Q: A tyrosine on a loop of the target, a DUF6883 domain-containing protein from Cytophagales, meets the first helix of this minibinder.

Target: MRLPPPYLITESKLTGYLLKFRDQDDKSNYLGQAGYTLDNWELLLADLLRLVETNDAVLDKPSVYGQSYQVIGELTGPTGRKLSVKTIWMLDIDEEKTKFITLYPNK

Starting binder: MSLKELYHEFRELFKQIKKSGKVSKKVRIAFDESDAKYLQYIAEYEKMSPEERRERAEEAEKSLKSSIKFFKKVLNQ

What else makes up the site?

A: Besides that tyrosine, Y65, the target offers acidic D92, D94 and E95, strand residues including M90, T102 and Y104, and a polar loop bearing R22, Q24 and D25. All structures and binding outcomes here are computed predictions, not measurements.

Q: What happens to binding if we put Y7W, D32H and K47Y into the binder?

A: Predicted binding gets much weaker. W7 still rests on target Y65, H32 sheds a repulsion from target E95, and Y47 keeps target Y104 while adding a hydrogen bond to target K86. These contacts don't explain the drop.

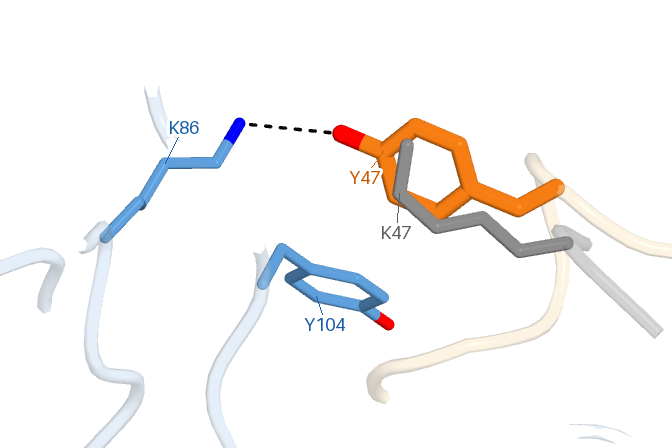
K47Y beside target K86 and Y104, with the old side chain gray, the new one orange and target residues blue. Each close-up shows one of several predicted models, with close polar atoms joined by dashes; the text counts only contacts that most of the models share.

Q: Do R28N, D35Y and E51L reduce binding?

A: Yes, sharply in the prediction, which finds no reliable placement for this variant. In the starting design, R28 forms a salt bridge with target E95 and D35 with target K99, while E51 has no steady partner. Losing either bridge could be responsible.

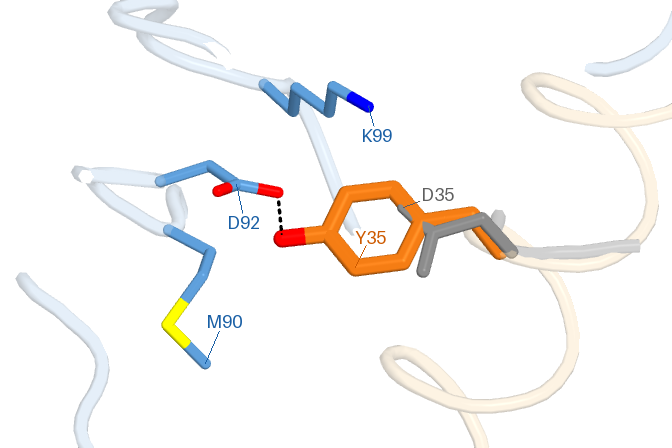
D35Y with target M90, D92 and K99.

Q: Does the variant with F14S and K15L bind less well than the starting design?

A: Yes, it is predicted to bind less well. F14 only grazes target E95, but K15 pairs with target D94, and neither replacement holds a contact. Binder K18 and R28 also lose their bridges to E95, suggesting a looser grip on the acidic patch.

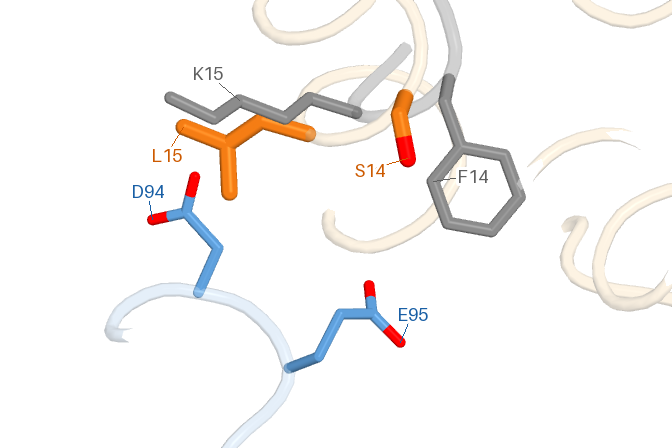
K15L and F14S near target D94 and E95.

Q: Would you expect F14K and Q40M to help the binder engage?

A: No, they should hinder it greatly. K14 gains a bridge to target E95 but sits near positive target K99. M40 lies against target K13 and Y17 without glutamine's hydrogen bonds to them. Binder R28 and F31 also let go of E95, so the new bridge may merely displace existing contacts.

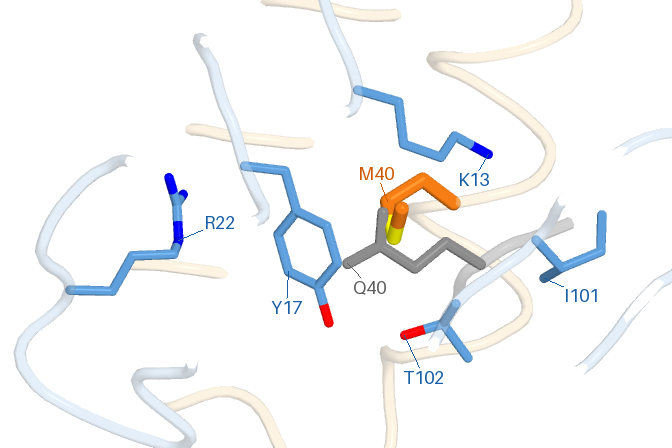
Q40M among target K13, Y17, R22, I101 and T102.

Q: Is the E44W variant a stronger binder?

A: No, it is predicted to be far weaker. Glutamate hydrogen-bonds to target Y17 and T102, whereas tryptophan only packs against target T102 and Y104. Aromatic bulk apparently cannot replace those polar bonds.

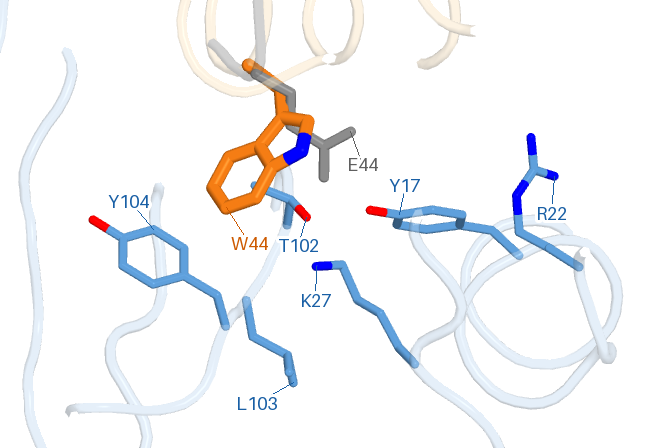
E44W with target Y17, K27, T102 and Y104.

Q: Would M48L and E52Q be worth keeping?

A: Not especially; modelled binding barely changes. L48 just brushes target D25. Q52 gives up a bridge to target R22, but escapes repulsion from D25 and hydrogen-bonds to target Q24, so the effects may cancel.

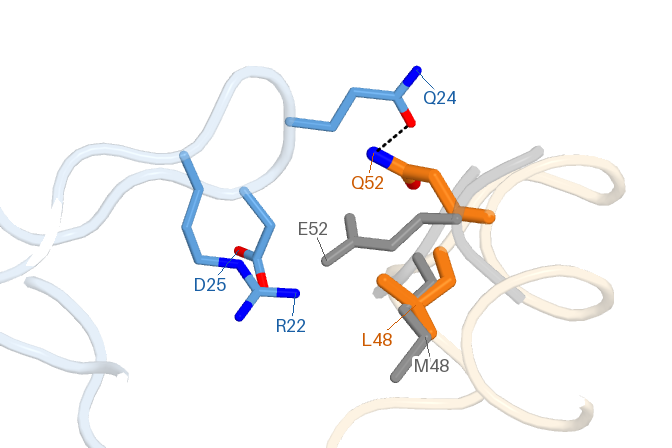
E52Q and M48L beside target R22, Q24 and D25.

Q: What happens if we go with K15R and R56Q?

A: Predicted binding improves, making this the best design so far. R15 keeps the bridge to target D94 and also reaches target Y65, while Q56 removes a positive charge near target R22. Binder A43 gains a backbone hydrogen bond to target Y104. Either swap could be helping, and both carry forward.

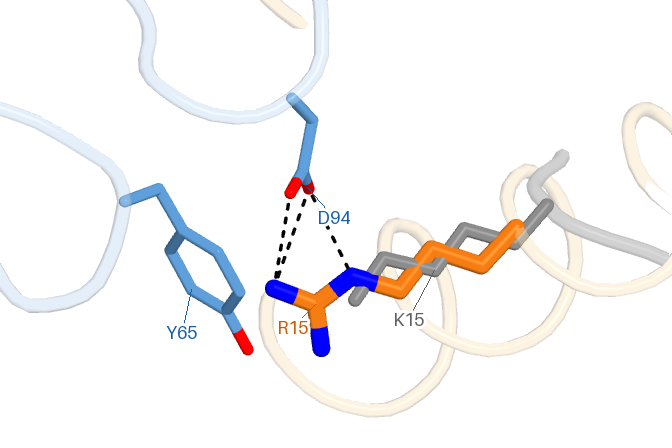
K15R with target Y65 and D94.

Q: Does E33D reduce binding?

A: Yes, the prediction is weaker. D33 still hydrogen-bonds to target S12, but binder S49 loses its bond to target Q24, and binder E52 its bridge to target R22. Perhaps the shorter side chain shifts the binder to keep hold of S12.

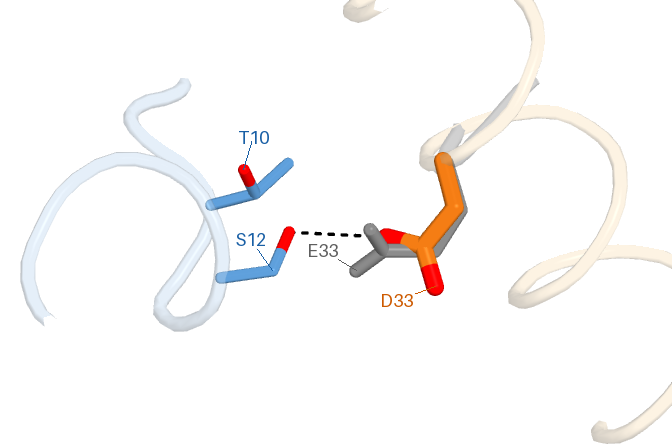
E33D near target T10 and S12.

Q: Does the E52G variant bind less well than the best design so far?

A: No, it is predicted to bind better, and G52 stays. The bridge to target R22 goes, but so does repulsion from target D25. Binder M48 now packs against D25, and binder E51 against target Q24, suggesting that removing the side chain lets this loop settle closer.

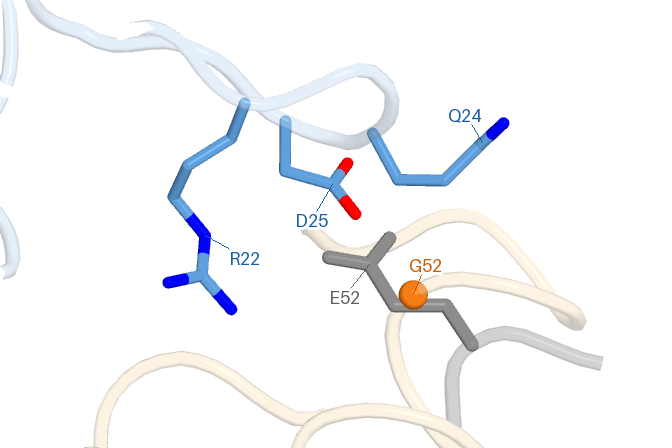
E52G beside target R22, Q24 and D25.

Q: Would you expect R15K, E33D and Q56R to help?

A: No, they should hinder engagement. K15 keeps its bridge to target D94 but loses target Y65, and R56 again puts positive charge beside target R22. D33 retains its bond to target S12, though that swap is unfavorable alone. All three may contribute.

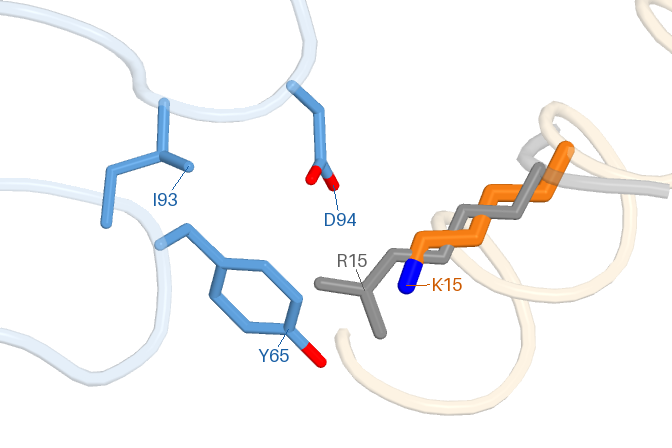
R15K with target Y65, I93 and D94.

Q: Is the variant with F31Y, E44R and E55M a stronger binder?

A: No, it is computed to be far weaker. R44 pairs with target D25, but loses the hydrogen bonds to target Y17 and T102 and turns a bridge with target K27 into repulsion. M55 drops a bridge to target R22, while position 31 stays marginal. The lost acids are the likelier cause.

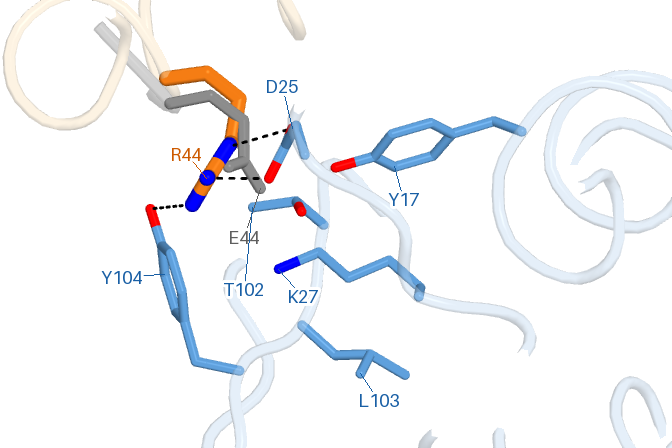
E44R among target Y17, D25, K27, T102 and Y104.

Q: If A36G, M48L and A57G were adopted, would they be worth keeping?

A: Yes, predicted binding improves, and all three join the best design so far. G36 keeps the backbone hydrogen bond to target K13, L48 rests on target D25 just as methionine does, and position 57 still has no steady partner. The contacts leave the gain unexplained.

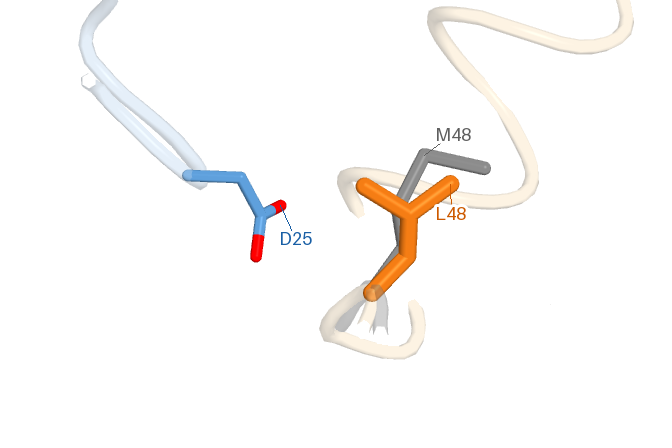
M48L beside target D25.

Q: What happens to binding with F31Y alone?

A: Nothing really; the prediction is roughly unchanged, so F31 stays. Phenylalanine leans on target E95, while tyrosine only skims target D92 and E95. That packing seems to matter little.

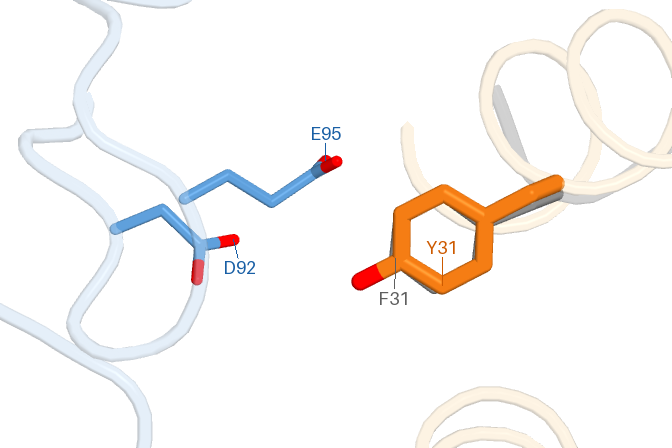
F31Y near target D92 and E95.

Q: Do R15V, G52L and E59H reduce binding?

A: Yes, predicted binding falls steeply. V15 loses arginine's packing on target Y65 and bridge to target D94, and H59 loses a bridge to target R22. L52 presses on target Q24 while binder S49 loses its hydrogen bonds to that loop, which fits the idea that bulk at 52 gets in the way.

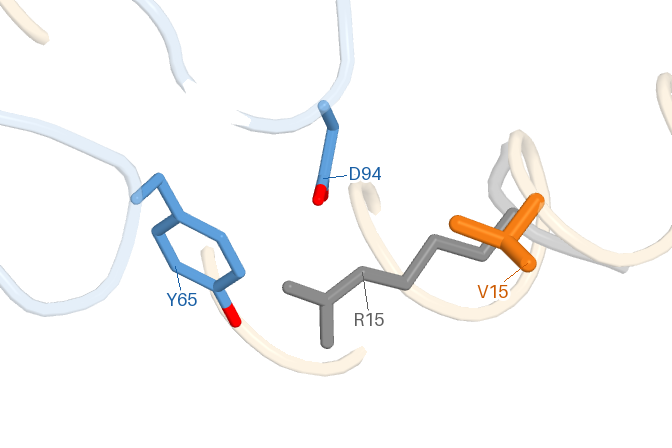
R15V with target Y65 and D94.

Q: Does the variant with L39F and Q40H bind less well than the best design so far?

A: Yes, less well in the model. F39 keeps target M90 and I101 and adds target Y65, while H40 adds hydrogen bonds to target Y17 and the I101 backbone. However, binder H8 and R15 stop packing against Y65, so the larger ring at 39 may compete with the first helix.

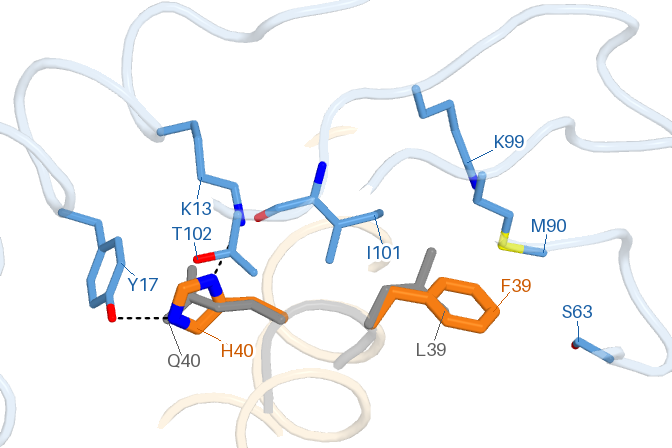
L39F and Q40H among target K13, Y17, M90 and I101.

Q: Would you expect R11G, E51L and E59Y to help?

A: No, they should hinder engagement badly. G11 forfeits bridges to target D92 and D94 and packing on target Y65, which binder H8 and R15 also release. L51 still touches target Q24, but Y59 loses the bridge to target R22. Losing R11 plausibly costs most, though no variant isolates it.

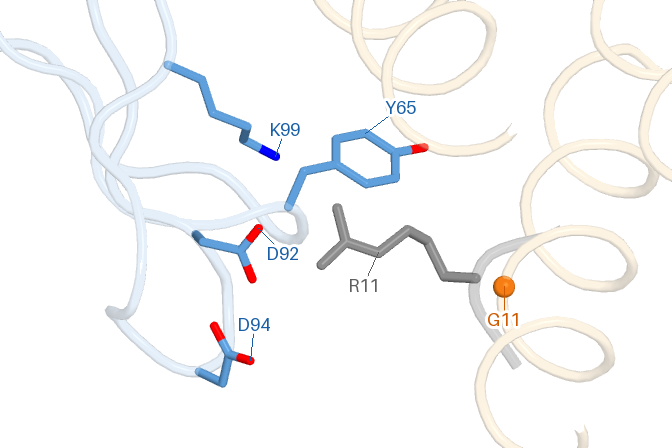
R11G with target Y65, D92, D94 and K99.

Q: Is the variant with D32M and D35T a stronger binder?

A: No, it is predicted to be far weaker, with no dependable bound arrangement. Both aspartates sit near target acids, yet D32 packs against target L8 and D35 pairs with target K99. Both variants that replace D35 lack a reliable placement, hinting that its bridge matters.

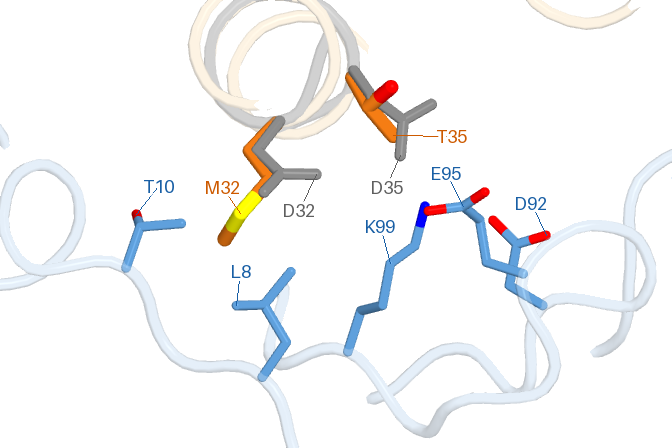
D32M and D35T laid onto the earlier design's pose, with target L8, T10, D92, E95 and K99.

Q: Which design is best overall?

A: The one carrying K15R, A36G, M48L, E52G, R56Q and A57G. It is predicted to bind far better than the start, with a confidently modelled interface.

Final binder: MSLKELYHEFRELFRQIKKSGKVSKKVRIAFDESDGKYLQYIAEYEKLSPEGRREQGEEAEKSLKSSIKFFKKVLNQ

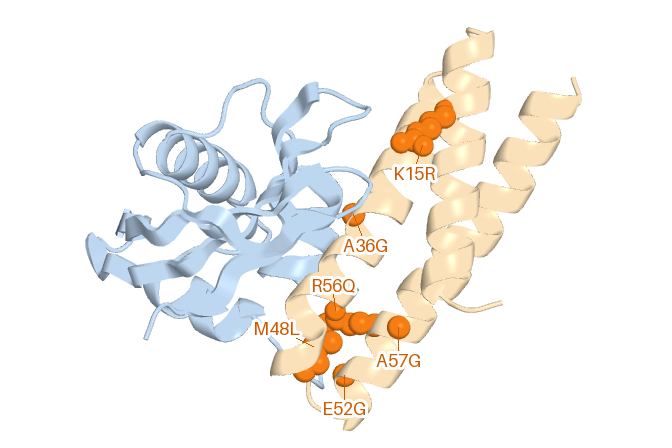
The final complex, with the target pale blue, the binder pale orange and side chains that differ from the start as orange spheres.

Q: So what does this target want from a binder?

A: The predictions favor arginines at binder positions 11 and 15, which both pair with the target's acidic patch and lie against its Y65, supported by binder K18 and R28. On the second helix, they favor glutamate at 44 for target Y17, K27 and T102, and glutamate over aspartate at 33. Less certainly, since the evidence comes from combined swaps, they favor aspartate at 35, leucine at 39 and glutamine at 40.

Near the target's R22 loop, they favor glycine at binder position 52, a neutral residue at 56, and acids at 55 and 59. They argue against aromatic bulk or positive charge at 44, a large side chain at 52, and stripping the basic residues from the first helix.